Designing a minibinder against a phage-type head decoration protein

The target is the head decoration protein from Rhodospirillales.

Target sequence: MLDVQTYDPNELFTGSFPRHTQPMTIAAGQTLAALSVLGRETDTGALKLSDAGAADGSETPVAILLAATDTTGGAAQAPVYLAGCFNPELLVFGPGHDAATVKAAFLGTPMFLRAPL

Starting binder, 83 residues: SSSVDKLLNVDELDDDPKAAAKAWVDVINKYLGAGAGDEDSSDAAGGNMTVDQAVELTRRVMAKVGITQDELLDLAEAVLAAS

Predicted complex (target, then binder):
């Protein structure tokens, strides 16, 4: 089989721009799947699943979670992506968010969304 | 916002979009990726980039040379391929 324009729809990284990660605090009370799109509480700097209807600052996506994280026992550090080029079809969106709203929120940031070809 | 100038003086960047994108890539890779091999690089004064600084820097670079987010990505990839 000749695979001239091979594009793996399961590939998370859809470009050559390097990803960067940092450990950041995940707010208490979260049950998050890998690749959840996270917003940041303005008052604390803690991250949680970005809900477009929130009013604490976390309504604006800023990061993507690397691995499933459970903070029901209290806030904890977890690694998150703060830069890179990602396949939006693999992301886990909170309420009111989808690939279009998250891409719009990432305009002017080093977070890029690019669909698989 | 004013602390971004210490990381990269956007106003003094070359107006050429590829040169500006290279400067942006170099700063993003250096300071947003700070802590390679050291988990607690936050102890270094002025060595790390915050999320807010990364956003402001990116917006200012795009505005300086008049490019979109998608154009910035394409230029960044071209710069990385050439290096």
């Amino acid at each position: 089989m000749l695979d001239v324009q091979t594009y793996d729809p399961n590939e998370l990284f859809t470009g050559s721009f390097p990803r960067h990660t940092q450990p950041m605090t995940i707010a208490a009370g979260q049950t998050l799947a890998a690749l959840s799109v996270l917003g940041r509480e303005t008052d604390t700097g803690a991250l949680k699943l970005s809900d477009a209807g929130a009013a604490d600052g976390s309504e604006t996506p800023v990061a993507i979670l690397l691995a499933a994280t459970d903070t029901t026992g209290g806030a904890a550090q977890a690694p998150v992506y703060l830069a890179g080029c990602f396949n939006p079809e693999l992301l886990v969106f909170g309420p009111g968010h989808d690939a279009a709203t998250v891409k719009a929120a990432f305009l002017g940031t080093p977070m890029f969304l690019r669909a698989p070809l | 916002s004013s602390s971004v100038d210490k990381l990269l003086n956007v106003d003094e960047l070359d107006d050429d979009p590829k040169a500006a994108a290279k400067a942006w890539v170099d700063v993003i890779n250096k300071y947003l990726g700070a802590g390679a091999g050291d988990e607690d690089s936050s102890d270094a004064a002025g060595g790390n980039m915050t999320v807010d600084q990364a956003v402001e820097l990116t917006r200012r670079v795009m505005a300086k040379v008049g490019i979109t987010q998608d154009e910035l990505l394409d230029l960044a990839e071209a710069v990385l391929a050439a290096s």

The structures and the outcomes described here are all computed, model-based predictions, and none has been tested in an experiment.

1. The first design combined Asp52→Tyr + Gln69→Leu, and its predicted effect was strongly negative, so the starting binder remained the reference. In that reference, Asp52 on helix 3 formed a salt bridge with target Arg40. Gln69 on helix 4 used its side chain to hydrogen-bond to the backbone of target Phe106, Gly108, Thr109 and Met111, while also lying against Leu107 and Phe112. With both edits in place, the model gave no placement reliable enough to read new contacts from. A likely reason is the loss of polar partners: leucine cannot make glutamine's hydrogen bonds, and tyrosine has no negative charge to offer Arg40. The pair alone cannot say which loss mattered more.

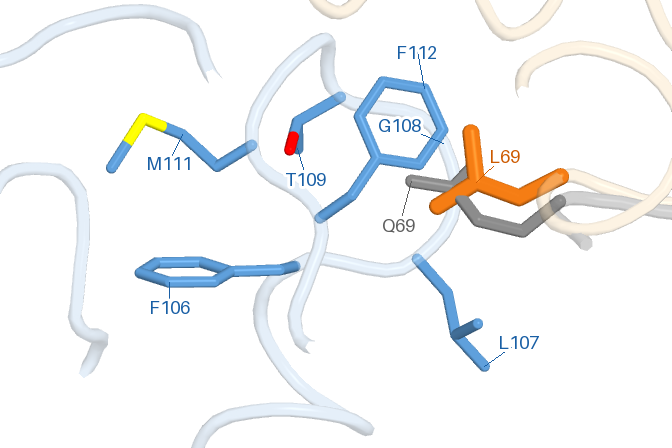
Gln69→Leu beside target Phe106, Leu107, Gly108, Thr109, Met111 and Phe112, with the old side chain in gray, the new one in orange and the target's residues in blue. Here and below, any dashes link polar atoms that lie close in one sampled model; only those that persist from model to model count as bonds in the text.

2. Next came Leu32→Val + Leu80→Ile, which fell far behind in the prediction; the starting binder stayed the reference. Leu32 sits in the loop after helix 2, where its side chain rested on target His20 and Leu82 and its backbone hydrogen-bonded to Gln22. Leu80, near the end of helix 4, covered target Phe17 and Pro18. Both replacements are still nonpolar, but each has a different shape from leucine, and valine is also smaller. Poorer filling of these two patches may be the cause, though the new complex was too uncertain to show it.

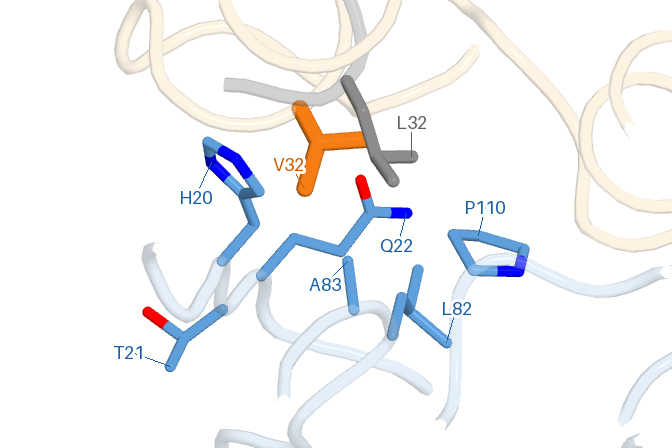
Leu32→Val near target His20, Thr21, Gln22, Leu82, Ala83 and Pro110.

3. Asp52→Tyr was then tried on its own and was inferior by the score, so it was not carried forward. This time the contacts could be read. The salt bridge between Asp52 and target Arg40 was gone, but Tyr52 still reached the arginine, hydrogen-bonding to it and lying against it. Elsewhere, binder Asn29 lost its packing on His20, and Leu32 lost its packing on Leu82. The simplest inference is that a negative charge suits positively charged Arg40 better than a neutral aromatic ring does, even one that keeps a hydrogen bond.

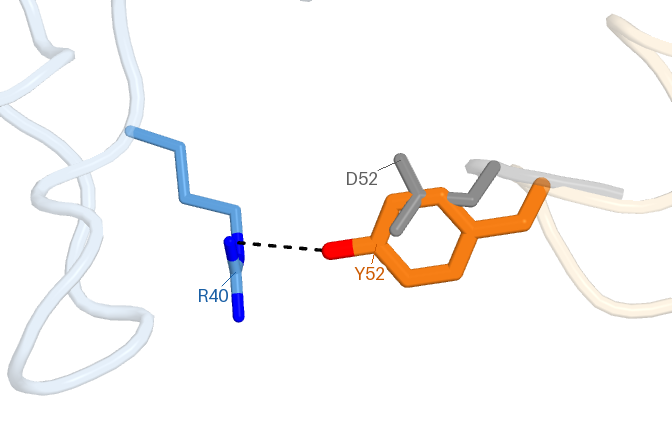
Asp52→Tyr facing target Arg40.

4. Ala54→Gly + Asp70→Asn also came out behind in the prediction, and the reference was unchanged. Ala54, on helix 3, had packed its small side chain on target Pro110; glycine, with no side chain beyond hydrogen, left only a faint contact there. Asp70, on helix 4, had formed a salt bridge with target Lys103, whereas Asn70 held no lasting contact with the target. Val51 picked up packing on Val62, which evidently did not compensate in the model. Asparagine is close to aspartate in size but carries no charge, so losing the attraction to Lys103 is a plausible part of the decline. The share due to each edit is unknown.

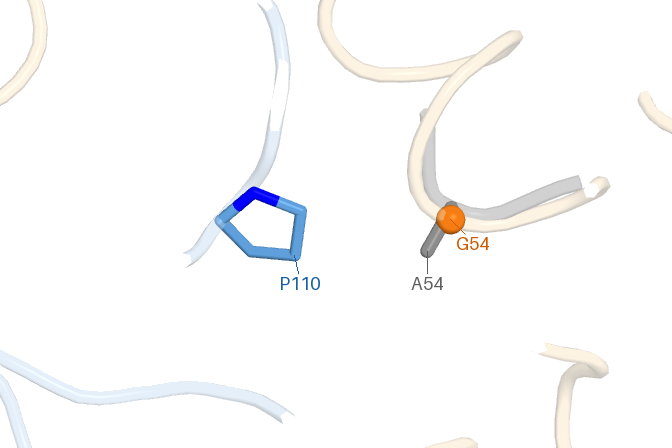
Ala54→Gly next to target Pro110.

5. Glu77→Lys, a single edit, had a strongly negative predicted effect and was left out of the reference. On helix 4, Glu77 had done two jobs: its side chain hydrogen-bonded to the backbone of target Ser16 and formed a salt bridge with target Arg114. Lysine reverses the charge, placing a positive group where the target already has one. Repulsion from Arg114 is therefore the likeliest explanation, although the model offered no dependable arrangement for the altered side chain.

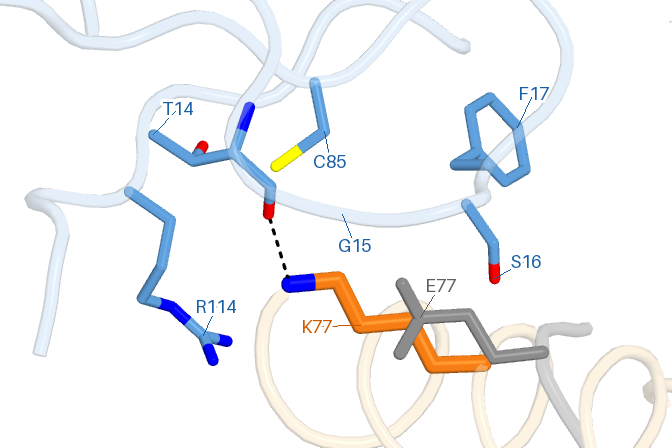
Glu77→Lys among target Thr14, Gly15, Ser16, Phe17, Cys85 and Arg114.

6. Met49→Tyr + Asp74→Tyr made a design that was inferior by the score, and the starting binder was kept. Met49, in the loop before helix 3, had made only a marginal contact with target Gln22, and Tyr49 made no lasting one. Asp74, on helix 4, had formed a salt bridge with target Arg114; Tyr74 had no stable target contact at all. Leu32 also lost its packing on Leu82. Removing a negative charge near Arg114 fits the decline, but the two tyrosines were tested together, so neither can be blamed alone.

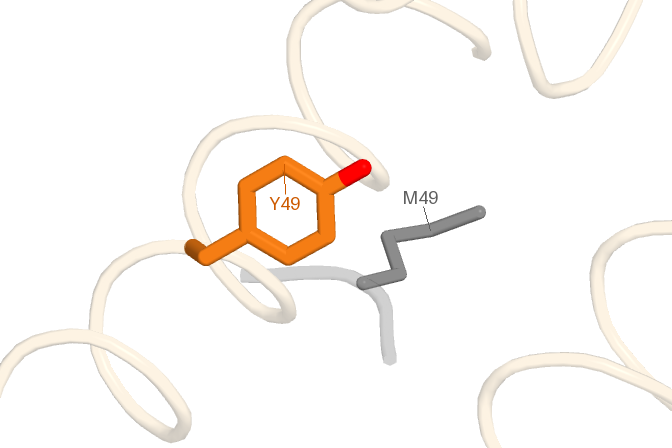
Met49→Tyr in its loop, with no target residue close enough to be drawn.

7. Trp24→Ile + Ala54→Phe came out far behind in the prediction, leaving the reference as before. Trp24, on helix 2, had spread over target Phe17, Pro110 and Phe112, and Ala54 had touched Pro110 from helix 3. The first edit removes a large aromatic side chain, while the second puts a large one where a very small one had been. Both changes in size could upset the fit around Pro110. That remains an inference, since the predicted complex was no longer clear enough to inspect.

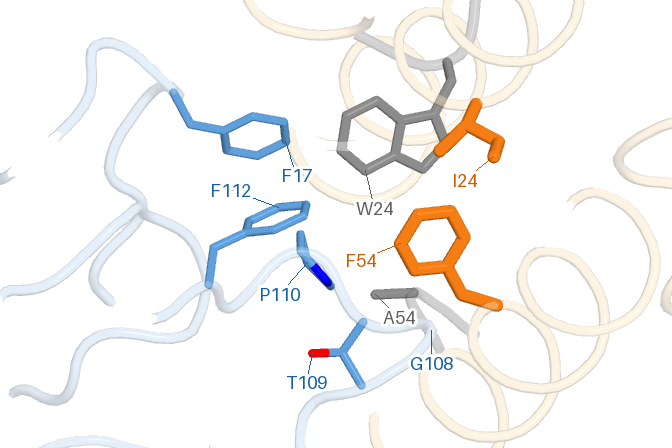
Trp24→Ile and Ala54→Phe around target Phe17, Gly108, Thr109, Pro110 and Phe112.

8. Leu32→Tyr was superior by the score, and it became part of the new reference. The loop residue had packed on target His20 and Leu82 while its backbone hydrogen-bonded to Gln22. As tyrosine, it packed on Leu82, Ala83 and Pro110, and its backbone hydrogen bond moved to His20. The larger aromatic side chain probably helps by covering more of this mostly nonpolar patch.

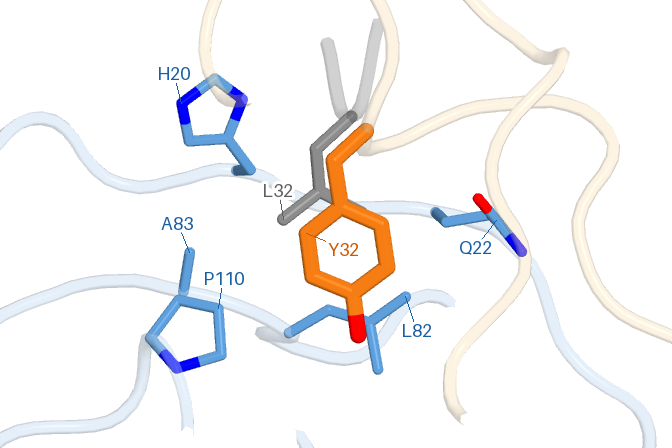
Leu32→Tyr over target His20, Gln22, Leu82, Ala83 and Pro110.

9. Val55→Asn + Asp74→Glu, added to the Tyr32 design, had a positive predicted effect, and both edits were carried forward. On helix 3, Asn55 packed on target Thr109 just as Val55 had. On helix 4, Asp74's salt bridge with target Arg114 gave way to a slight contact from Glu74. Ala76 also lost its packing on Phe17, and Leu80 its packing on Pro18. Asparagine's polarity may suit the polar Thr109, but the listed contacts mostly weakened, so they do not explain the gain, and the two edits cannot be separated.

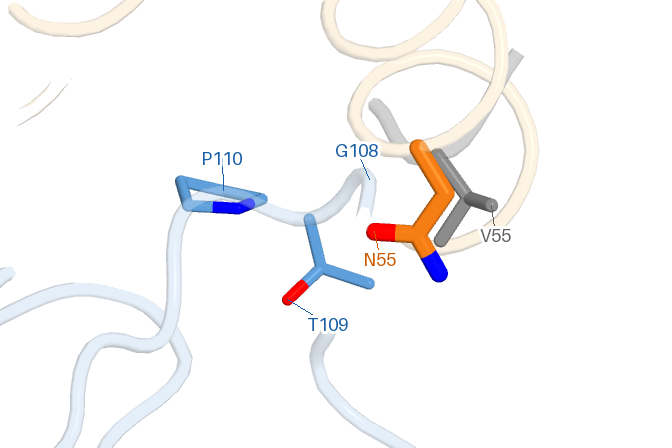
Val55→Asn beside target Gly108, Thr109 and Pro110.

10. Val51→Leu + Met62→Lys came out ahead in the prediction, so the reference now included both. These edits lie on helix 3. Val51 had packed on target Leu82, while Leu51 packed on target Val62 instead. Met62 had rested on Gly108; Lys62 only grazed Leu107 and Gly108. One nonpolar contact was thus exchanged for another, and leucine's greater size may help it reach Val62. The contacts do not show how much, if anything, Lys62 contributed.

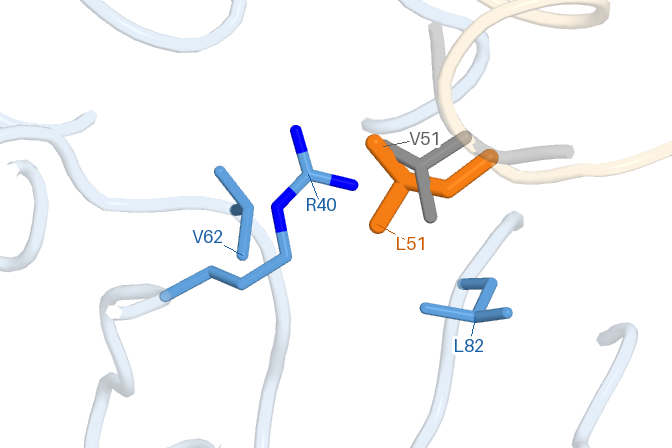
Val51→Leu near target Arg40, Val62 and Leu82.

11. Thr58→Val + Glu77→Leu then had a strongly negative predicted effect, and neither edit was kept. Thr58, on helix 3, had packed on target Gly108 and Thr109; Val58 held no lasting contact. Glu77 had again been hydrogen-bonding to the backbone of Ser16 and pairing with Arg114, and Leu77 did neither. The whole binder shifted on the target, and contacts far from the edits disappeared, including those of Asn29 with His20 and the backbone pairing of Ala34 with Thr21. Leucine's lack of charge and hydrogen-bonding groups offers a plausible reason, but the share belonging to Val58 is unresolved.

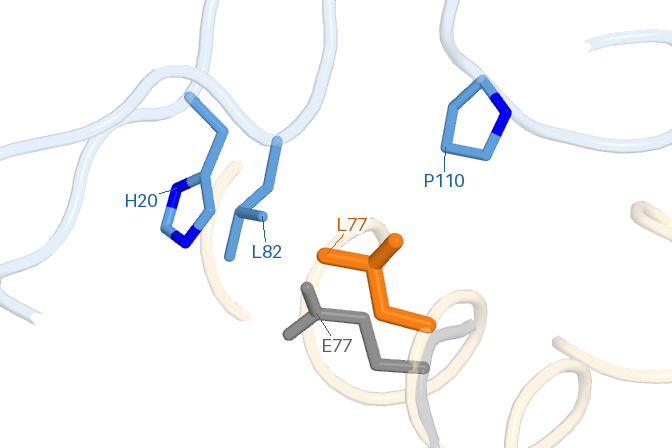
Glu77→Leu after the binder's shift, with target His20, Leu82 and Pro110 drawn.

12. Thr58→Leu, tested alone, was far inferior by the score and was not adopted. Leu58 still packed on target Gly108, but it traded Thr109 for Pro110. Some contacts were gained: Tyr32 hydrogen-bonded to the backbone of Leu82, Leu73 packed on Phe17, and Leu80 packed on Pro18. Others were lost: Asn29 no longer packed on His20, Ala34 lost its backbone pairing with Thr21, and Ala54 came away from Pro110. Leucine is bulkier than threonine and lacks its hydroxyl, so a poorer fit on this side of helix 3 is a reasonable inference. The mixed contacts do not by themselves account for so large a drop.

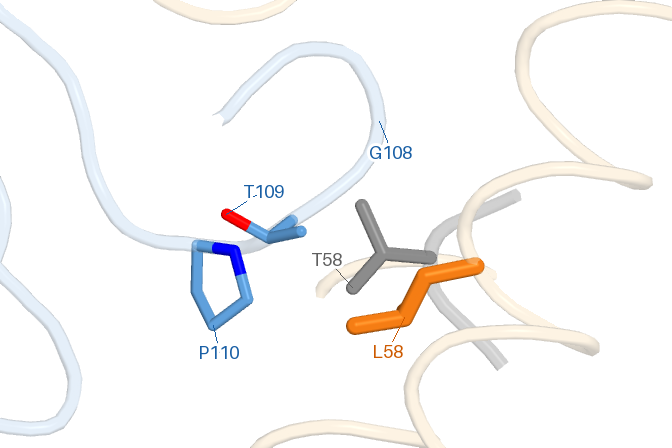
Thr58→Leu against target Gly108, Thr109 and Pro110.

13. Tyr32→Val + Leu51→Asn was predicted to be about level with the reference, which was kept unchanged. Val32 left Leu82, Ala83 and Pro110 and packed on target Phe17 and Pro18. Asn51 packed on Leu82 rather than Val62. Around them, Tyr31 took up packing and a backbone hydrogen bond with His20, and Ile28 gained Phe17, while Asn29 lost His20 and Trp24 lost Pro110. The near-tie may reflect these gains and losses offsetting one another. It does not show that either edit is neutral alone.

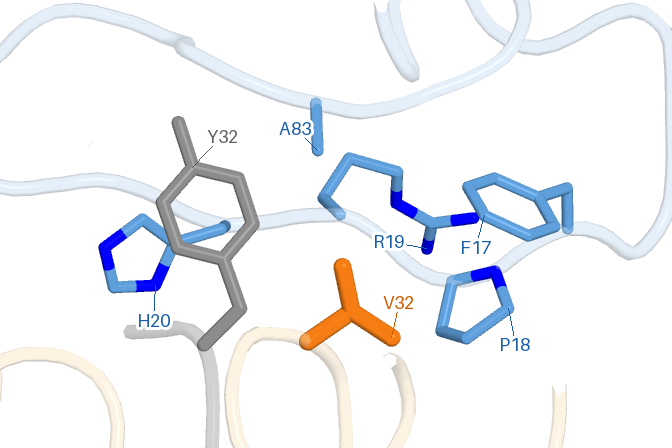
Tyr32→Val, with target Phe17, Pro18, Arg19, His20 and Ala83.

14. Ile28→Val + Ala76→Gly fell far behind in the prediction, and the reference stood. Ile28, on helix 2, had made light contacts with target Phe17, His20 and Pro110; Val28 kept only a faint one with His20. Ala76, on helix 4, had lightly touched Phe17, and Gly76 had no stable contact. Tyr32 gained packing on His20, but Asn29 lost its own, and Leu80 moved from Phe17 to Pro18. Both edits trim nonpolar side chains, which may weaken the fit, yet such light contacts do not explain the size of the fall.

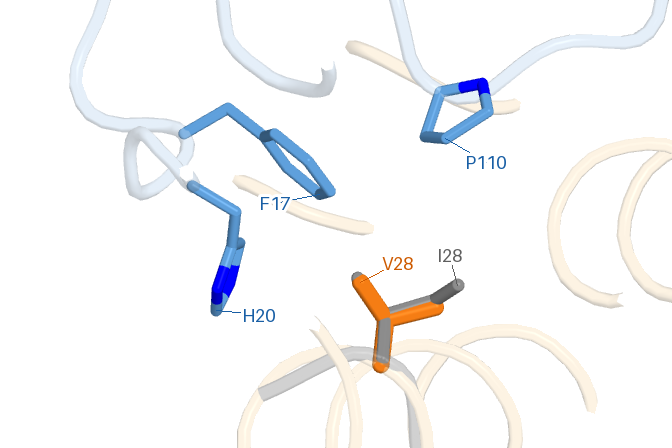
Ile28→Val near target Phe17, His20 and Pro110.

15. Gly35→Ala + Leu73→Asp had a strongly negative predicted effect and was set aside. Gly35, in the loop after helix 2, had no lasting target contact to lose. Leu73, on helix 4, had packed on target Cys85, Phe112 and Arg114. Aspartate puts a charge against the nonpolar surface of Phe112, a likely penalty despite the nearby arginine. The model could not place the new side chains with confidence, and the effect of Ala35 was not isolated.

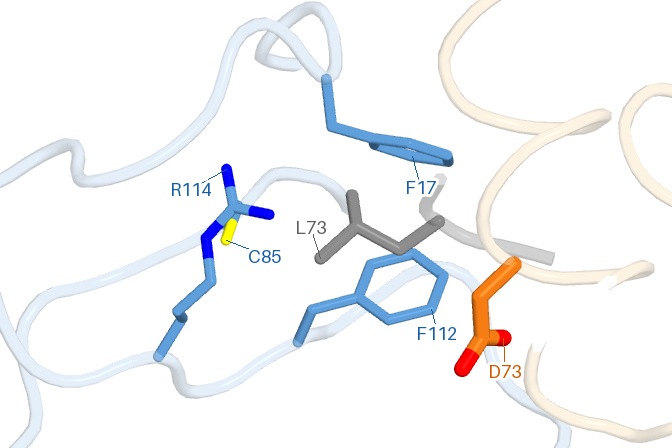
Leu73→Asp among target Phe17, Cys85, Phe112 and Arg114.

16. Leu73→Phe + Glu74→Tyr was also far inferior by the score, so Leu73 and Glu74 were retained. Leu73 had the same contacts with Cys85, Phe112 and Arg114, while Glu74 had only brushed Arg114. Phenylalanine remains nonpolar but is larger than leucine, so crowding is a possible cause. Tyr74 also removes a negative charge near Arg114. No trustworthy arrangement emerged to tell these explanations apart.

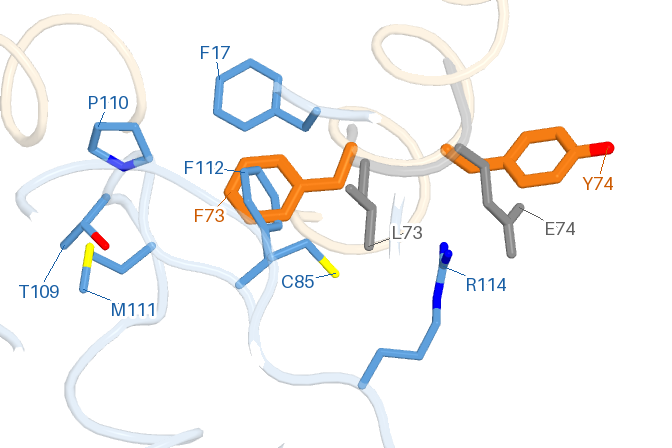
Leu73→Phe and Glu74→Tyr near target Phe17, Cys85, Thr109, Pro110, Met111, Phe112 and Arg114.

17. Ala54→Ile + Leu80→His came out far behind in the prediction and left the reference intact. Ile54 still packed on target Pro110, as Ala54 had. His80 gave up Leu80's contact with Phe17 and packed on Ser16 and Pro18. Tyr32 gained packing on His20 but lost its backbone hydrogen bond there and its packing on Pro110, and the backbone pairing of Ala34 with Thr21 vanished. Histidine is more polar than leucine and may suit nonpolar Phe17 less well, but the added bulk at position 54 could also have contributed.

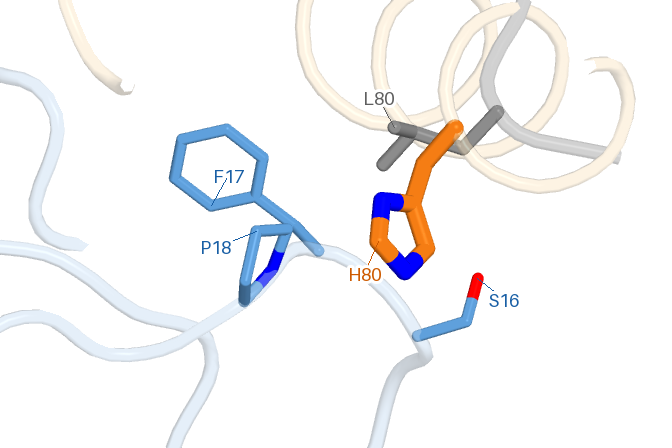
Leu80→His beside target Ser16, Phe17 and Pro18.

The best design overall was therefore the one reached with Leu32→Tyr, Val55→Asn + Asp74→Glu, and Val51→Leu + Met62→Lys. It was predicted to be far superior to the starting binder, with a confidently modelled interface.

Final binder: SSSVDKLLNVDELDDDPKAAAKAWVDVINKYYGAGAGDEDSSDAAGGNMTLDQANELTRRVKAKVGITQDELLELAEAVLAAS

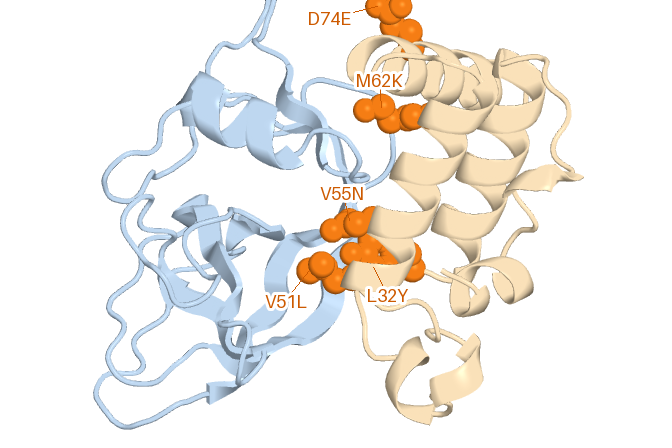
The whole final complex, with the target in pale blue, the binder in pale orange and the side chains that differ from the start shown as orange spheres.

What this target wants from a binder

The predictions favor a nonpolar core framed by well-placed negative charges. Trp24, Leu73 and Leu80 supply much of that core, covering target Phe17, Pro110, Cys85 and Phe112. Every replacement tried at these three positions did much worse, though always alongside another edit. At position 32, tyrosine was predicted to improve on leucine. Valine there gave mixed results in pairs, so its own effect is unclear.

The target's basic residues call for acids. Asp52 faces Arg40, Asp70 faces Lys103, and Glu77 faces Arg114 while also holding the backbone of Ser16. The evidence is firmest for Asp52 and Glu77, where single edits were predicted to hurt; Asn70 was tested only in a pair. At position 74, glutamate was acceptable in a favorable pair, while tyrosine appeared only in unfavorable ones.

Gln69 is best kept for its side-chain hydrogen bonds to the target's backbone. Leucine there was tested only with Tyr52, but that pair fared worse than Tyr52 alone. Small side chains are favored where helix 3 meets the loop around Pro110: threonine at 58, where leucine alone did much worse, and probably alanine at 54, where glycine, phenylalanine and isoleucine all appeared in losing pairs. Asn55, Leu51 and Lys62 belong to predicted improvements, but their separate contributions remain unknown.

The things to avoid are a positive charge facing Arg114, loss of the acids at 52 and 77, and extra bulk at 58. More tentatively, the predictions also advise against a charge at 73 and against changing the size of the side chain at 54. A new contact is not enough in itself: several designs gained some and were still predicted to be worse.